The target is a DUF6879 domain-containing protein from Pseudonocardiaceae.

Target sequence: MTRLHFAIEDFAALFDTVRRSSWRWECQGFYAIDAGELDSWLAGEAVPSTAEDEAWEEYVRGLRAAGIPFERLRVLADPPTDYERWMLAVTDRSLDIGEDVRWVDRSVVARLGDAPAYDYYIFDDDRVLLLEFDDVKNLTGLVLDDGPDVVARHQRWRDIVWPHAVPHVEMVNARK

Starting nanobody (VHH), numbered sequentially along the chain: EVQLVESGGGLVQAGGSLRLSCVASGITGELKIMAWYRQPPGNERDWVATITDVSTNYADSVKGRFTVSRDNAKNTLYLQMNSLEPEDTATYYCWDLEYRIWGQGTLVTVSS

This is the structural model for those sequences.
């Protein structure tokens, strides 16, 4: 019944509220914040860690230590785009810190139908964090909604798509 | 039992100012994310402002006129309302995300 609007700098504070679980739907196919790192990777250049990278890793390791699942579903084309190739390469690190990252083929998502066109998290199975992006894929806002009907609708998509998701290690091994 | 109690409402002339308070009791930790809402007579509850450890956010209708703040030592959330307009007439509620609870509300009436 409560819908709250947040600025993007509130993202860390919102993650700090997670107590039992987090599940993420990623569907934009490209995110503007990654453009610089993608360009460096395509050029074969090293990308040094930032303070923000280290803070994120510390947070995720803390959830793993507390036994809190941190799950993420990503969409992959065949053949993958350059961005998706980069995502595949960096996902090993996400697994190392404790994320459960899985992949679903873009064709499978299309066949299932009615996929949300926006990204979101389900936190603790009792609230949804909606991610707002502009036309060039910059994150511009966050909306937290705990309405029972809203939560149930977003859980239904998770329940439809997650059984089709392939764990990252299996996805990588199948492509060798 | 965690409770939120709003106060500071009343009758004020247009152009005037009020400061609302919301005192939290029964807390075992810090309240990190809190919000103000308002319910105009005969209407739904509308978001007014949110405060976190790093930011404040405001509805467009109150931006520049209202300021949310808090005193963690007193477990108290504030809403400073300036340049009040008759359209600001509502019952004002505070909300806490951690406990997902409302206060009982405090009535603000802005006369023309």

All structures and effects described here are predicted, and none rests on a measurement.

## Mutant 1: T28I

Thr28 lies in the binder's CDR1 and has no persistent contact with the target. When the binder is modified through T28I, its predicted affinity holds about steady. Ile28 finds no lasting partner either, so the added hydrophobic surface probably lies outside the interface. The starting design remains the incumbent, the best design so far.

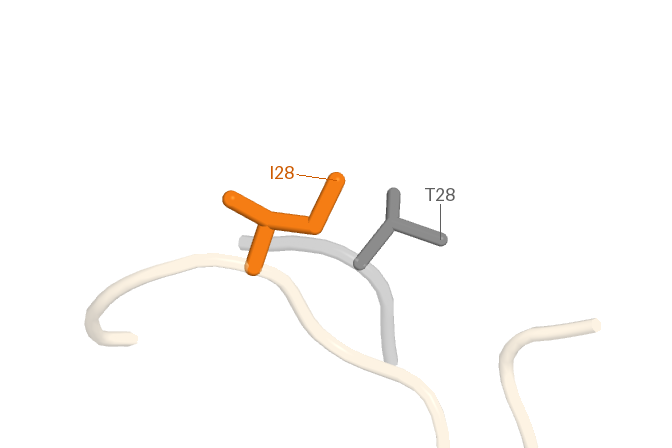
Close-up of T28I, with the old side chain in gray and the new one in orange; target residues, blue in other close-ups, are too distant to be drawn. In every panel, a dashed line is a polar contact in that particular model; the discussion ignores those that don't recur across predictions.

## Mutant 2: I33F and E98Q

Ile33 in CDR1 rests against target Phe6, while Glu98 in CDR3 forms a salt bridge with target Arg19. With I33F and E98Q, the binder is predicted to end up binding worse, and neither is kept. The complex cannot be modelled reliably. A phenyl ring may crowd Phe6, and glutamine lacks the charge for a salt bridge, but the two effects cannot be separated.

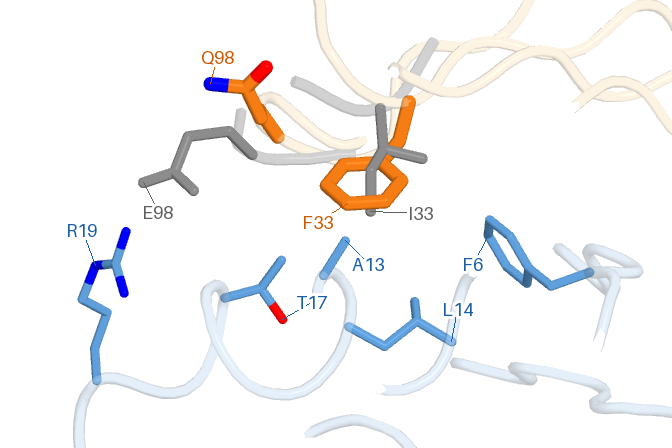
I33F and E98Q with target Phe6, Ala13, Leu14, Thr17 and Arg19.

## Mutant 3: S55Y and L97M

Ser55 in CDR2 hydrogen-bonds to Asp10 on a target helix, and Leu97 in CDR3 meets Leu144 on a target strand. With the incumbent as the baseline, S55Y and L97M together sharply lower predicted affinity. No dependable binding mode emerges, and the pair is dropped. Tyrosine carries its hydroxyl much farther out than serine and may miss Asp10, although the flexible methionine could also contribute.

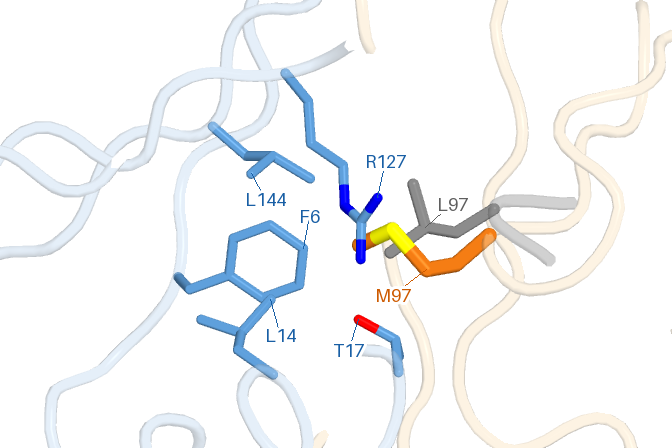
L97M with target Phe6, Leu14, Thr17, Arg127 and Leu144.

## Mutant 4: R100F

Arg100 in CDR3 lies against target Asp126 and forms a salt bridge with it, close to the like charge of target Arg127. Given R100F, the mutant is expected to fall far short of the incumbent in binding. Its placement on the target is uncertain. Phenylalanine removes any repulsion from Arg127, but pairing with Asp126 appears to matter more.

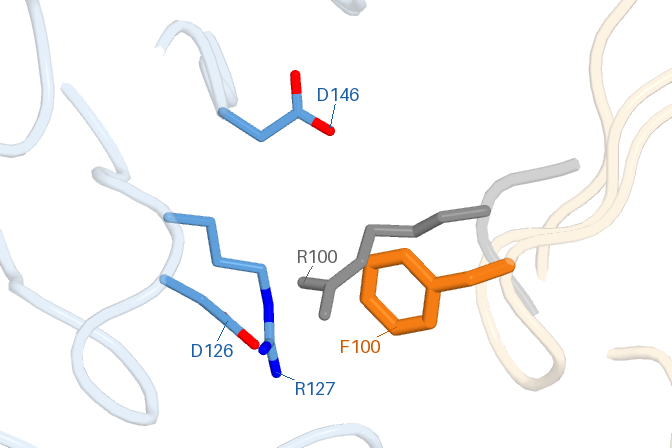
R100F with target Asp126, Arg127 and Asp146.

## Mutant 5: S55V

S55V alone replaces the binder serine that hydrogen-bonds to target Asp10. Through this mutation, predicted affinity falls steeply. The model offers no trustworthy contacts, but valine has no hydroxyl to offer the carboxylate, which suggests that the serine's hydrogen bond is important.

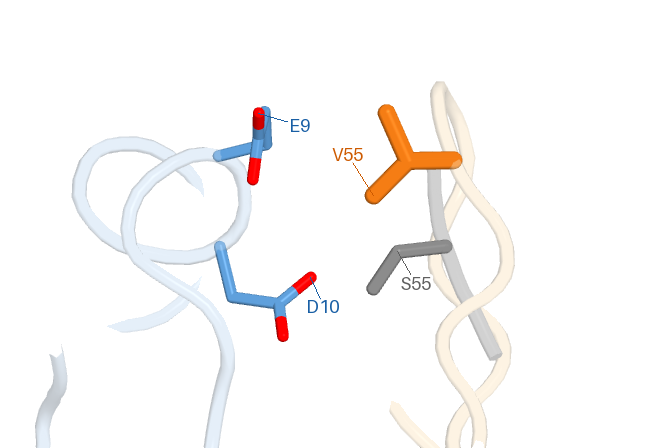
S55V beside target Glu9 and Asp10.

## Mutant 6: T52D

Thr52 in CDR2 touches target Phe6 and Asp10 and hydrogen-bonds to the latter. As for T52D, the modelled binder ends up binding far worse. It adopts no well-defined position. A likely cause is that a hydrogen-bond donor has become a negative charge next to the already negative Asp10.

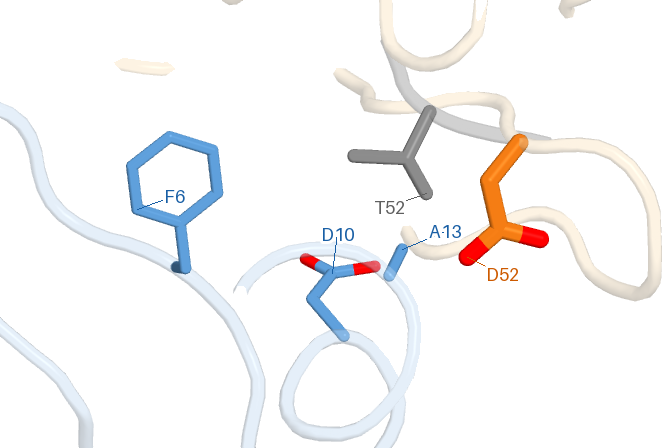
T52D with target Phe6, Asp10 and Ala13.

## Mutant 7: T52K and V54H

Binder Thr52, the partner of target Phe6 and Asp10, changes here along with Val54, a CDR2 residue lying against target Glu9 and Asp10. Relative to the incumbent, T52K and V54H greatly lower computed affinity. The new contacts cannot be assigned with confidence. Lysine complements this acidic patch in charge but may be too long for threonine's place, and histidine's share in the loss is unknown.

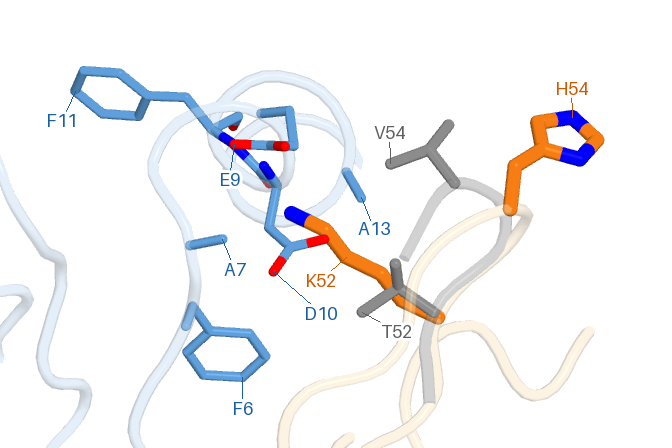
T52K and V54H, laid onto the earlier design's pose, with target residues including Phe6, Glu9, Asp10 and Ala13.

## Mutant 8: I33F and L97I

Binder Ile33 and Leu97 make hydrophobic contacts with target Phe6 and Leu144, respectively. Given I33F and L97I, the mutant is expected to bind far more weakly than the incumbent. No reliable complex is obtained. Both replacements are nonpolar, so size or branching probably matters at one or both sites.

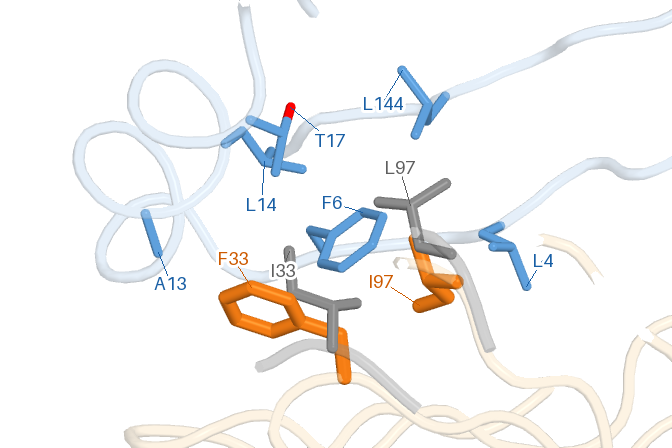
I33F and L97I with target residues including Phe6, Leu14, Thr17 and Leu144.

## Mutant 9: L97R

L97R changes only the binder leucine that meets target Leu144. With the binder modified in this way, its predicted affinity falls sharply. The bound geometry is unresolved, but a long, positive side chain plausibly suits neither the nonpolar Leu144 nor the target's nearby Arg127. The starting design is still the incumbent.

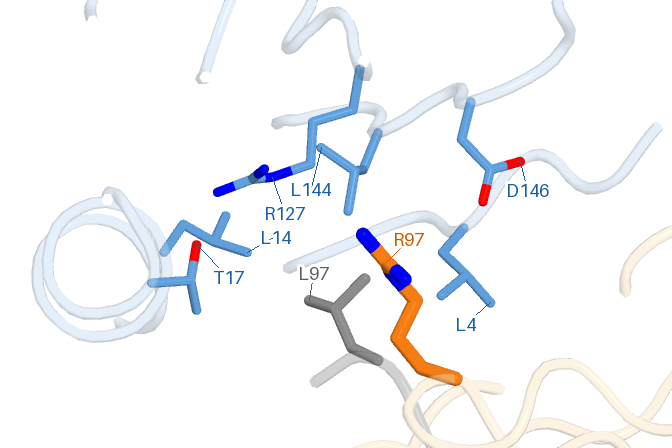
L97R with target residues including Leu14, Arg127, Leu144 and Asp146.

## Mutant 10: T50Y

Thr50 in CDR2 contacts only target Phe6. With T50Y, the binder is predicted to end up binding far better, and this mutant becomes the incumbent.

Tyr50 lies against target Leu4, Phe6 and Asp10, and hydrogen-bonds to Asp10 and the backbone of Ala7. Its ring probably fills space that threonine left open while carrying a hydroxyl to polar partners. Elsewhere, binder Leu97 gains contact with target Thr17. In the framework, Tyr37 loses its hydrogen bond to the target's Arg3 backbone and its contact with Leu4, and Trp47 leaves target His5. The gains apparently outweigh these losses.

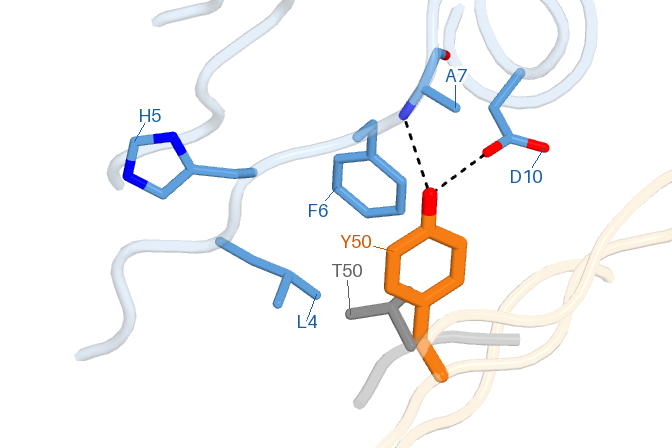
T50Y with target Leu4, His5, Phe6, Ala7 and Asp10.

## Mutant 11: Y50T and L97N

Binder Tyr50 now engages target Leu4, Phe6, Ala7 and Asp10, and binder Leu97 touches target Thr17 and Leu144. With the incumbent as the baseline, the reversion Y50T together with L97N greatly lowers predicted affinity.

Thr50 retains only Phe6, and Asn97 merely grazes target Leu4, Thr17 and Leu144. The earlier framework contacts return, while binder Ile33 loses target Leu14. Removing the tyrosine probably explains much of the decline, given its effect alone, so the cost of the polar asparagine is unclear.

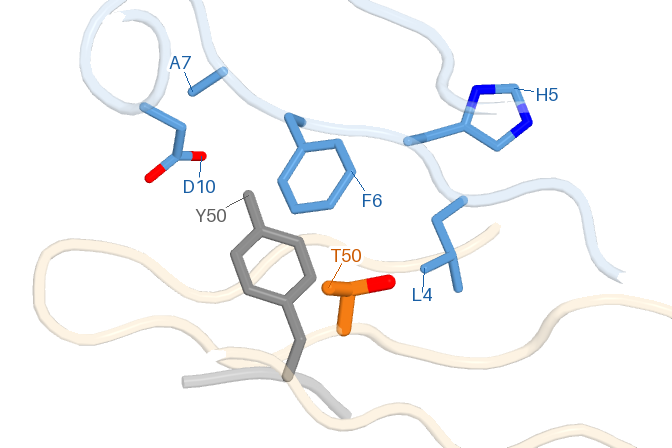
Y50T with target Leu4, His5, Phe6, Ala7 and Asp10.

## Mutant 12: I33Y

In the incumbent, Ile33 sits among target Phe6, Leu14 and Thr17. Given I33Y, the mutant is expected to fall far short of the incumbent in binding. Tyr33 lies along target Ala13, Asp16 and Thr17 and hydrogen-bonds to Asp16, but no longer meets Phe6 or Leu14. The ring seems not to fit that hydrophobic site, and the new polar bond appears to be poor compensation.

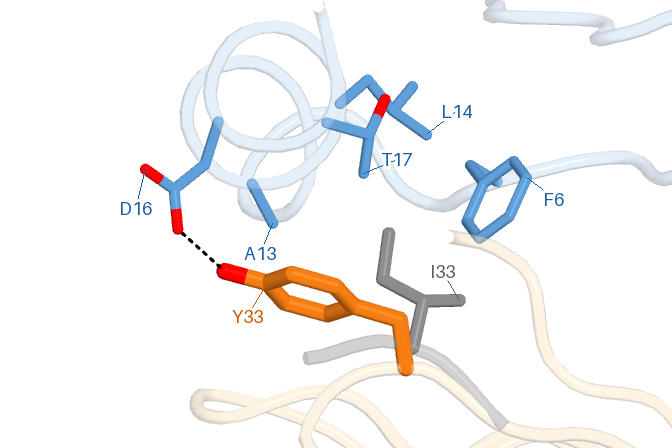
I33Y with target Phe6, Ala13, Leu14, Asp16 and Thr17.

## Mutant 13: L97V

L97V shortens the binder side chain that contacts target Thr17 and Leu144. Through this mutation, predicted affinity rises, and Val97 joins Tyr50 in the incumbent.

Valine only brushes target Phe6, Thr17, Arg127 and Leu144, so its own contacts do not explain the gain. However, binder Lys32 now reaches target Asp16, binder Trp102 meets target Thr2, and binder Arg100 is no longer close to Arg127. A smaller residue that is still nonpolar may let the surrounding interface settle more favorably.

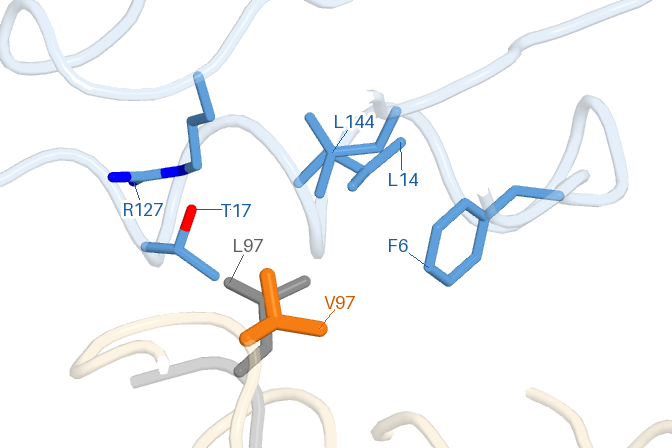
L97V with target Phe6, Leu14, Thr17, Arg127 and Leu144.

## Mutant 14: T52R

Binder Thr52 now touches target Asp10 and Ala13 and keeps its hydrogen bond to Asp10. As for T52R, the binder ends up binding far worse in the prediction. No credible arrangement of the complex is found. Arginine could in principle pair with Asp10, so its bulk is the more likely obstacle.

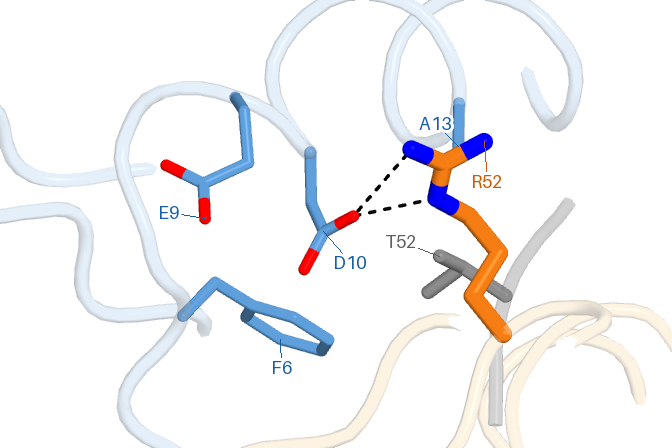
T52R with target Phe6, Glu9, Asp10 and Ala13.

## Mutant 15: T52N

T52N puts a neutral amide in place of the same binder threonine, beside target Asp10 and Ala13. Against the incumbent, it lowers predicted affinity, and Thr52 is retained. Asn52 preserves the hydrogen bond to Asp10 and the contact with Ala13, but no longer fits closely against Asp10. Binder Asp53 also ceases to lie near the like charge of target Asp16, apparently without offsetting the loss. Threonine's compact, branched shape therefore seems to count alongside its hydrogen bond.

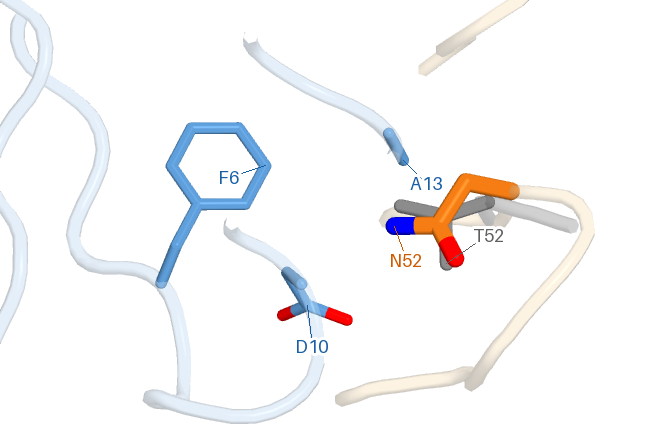
T52N with target Phe6, Asp10 and Ala13.

## Mutant 16: D53T and E98V

Asp53 in CDR2 sits near the similarly charged target Asp16, while binder Glu98 contacts target Thr17 and Arg19 and forms a salt bridge with the arginine. Given D53T and E98V, the mutant is expected to surpass the incumbent in binding, and both are kept.

Thr53 makes only glancing contact with target Ala13, and Val98 stays against Thr17 and Arg19 without the salt bridge. Binder Lys32 gains a salt bridge to Asp16, binder Thr52 regains target Phe6, and binder Trp95 hydrogen-bonds to target Thr2. Removing the negative charge at position 53 may help Asp16 pair with Lys32, but neither mutation is tested alone, so the credit cannot be divided.

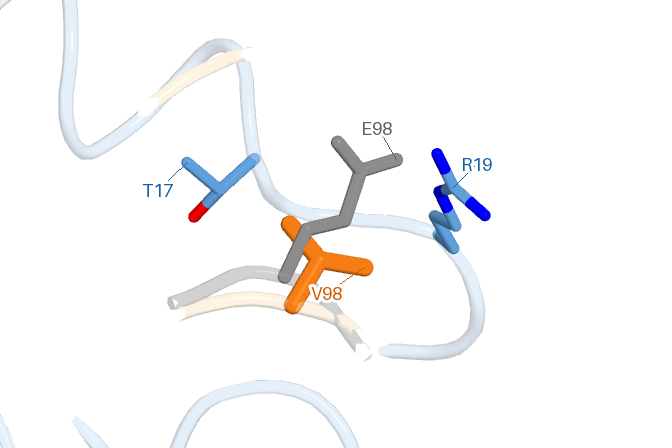
E98V beside target Thr17 and Arg19.

## The resulting design and the target's preferences

The best design overall is mutant 16, which carries T50Y, D53T, L97V and E98V and is predicted to bind far better than the starting nanobody.

Final sequence: EVQLVESGGGLVQAGGSLRLSCVASGITGELKIMAWYRQPPGNERDWVAYITTVSTNYADSVKGRFTVSRDNAKNTLYLQMNSLEPEDTATYYCWDVVYRIWGQGTLVTVSS

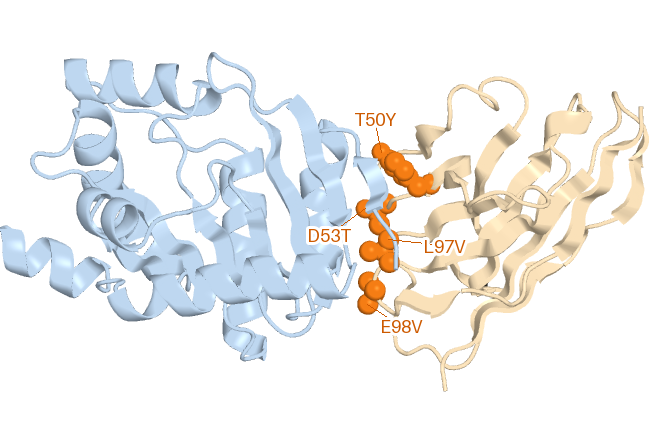
The whole final complex, with the target in pale blue, the binder in pale orange and the side chains that differ from the start as orange spheres.

The predictions favor an interface centered on target Phe6 and Asp10. At binder position 50 they favor tyrosine, which combines aromatic packing with hydrogen bonds to Asp10 and the Ala7 backbone. Beside it they favor the small hydroxyl-bearing residues Thr52 and Ser55. Aliphatic side chains suit the nonpolar sites, with binder Ile33 against target Phe6 and Leu14, and the compact Val97 against target Leu144.

Around this center, the models favor positive binder residues facing target aspartates, Arg100 at Asp126 and apparently Lys32 at Asp16, together with neutral Thr53 and Val98 as a pair. Binder Tyr37, Trp95 and Trp102 gather around target Thr2, and binder Trp47 meets target Leu4, although these residues, like Lys32, are untested by mutation.

The predictions disfavor charged residues or even asparagine at binder position 52, valine at 55, arginine at 97 and phenylalanine at 100. They also disfavor tyrosine at 33, and possibly phenylalanine, which appears there only in double mutants. A complementary charge or an added hydrogen bond seems to help only where the side chain also fits.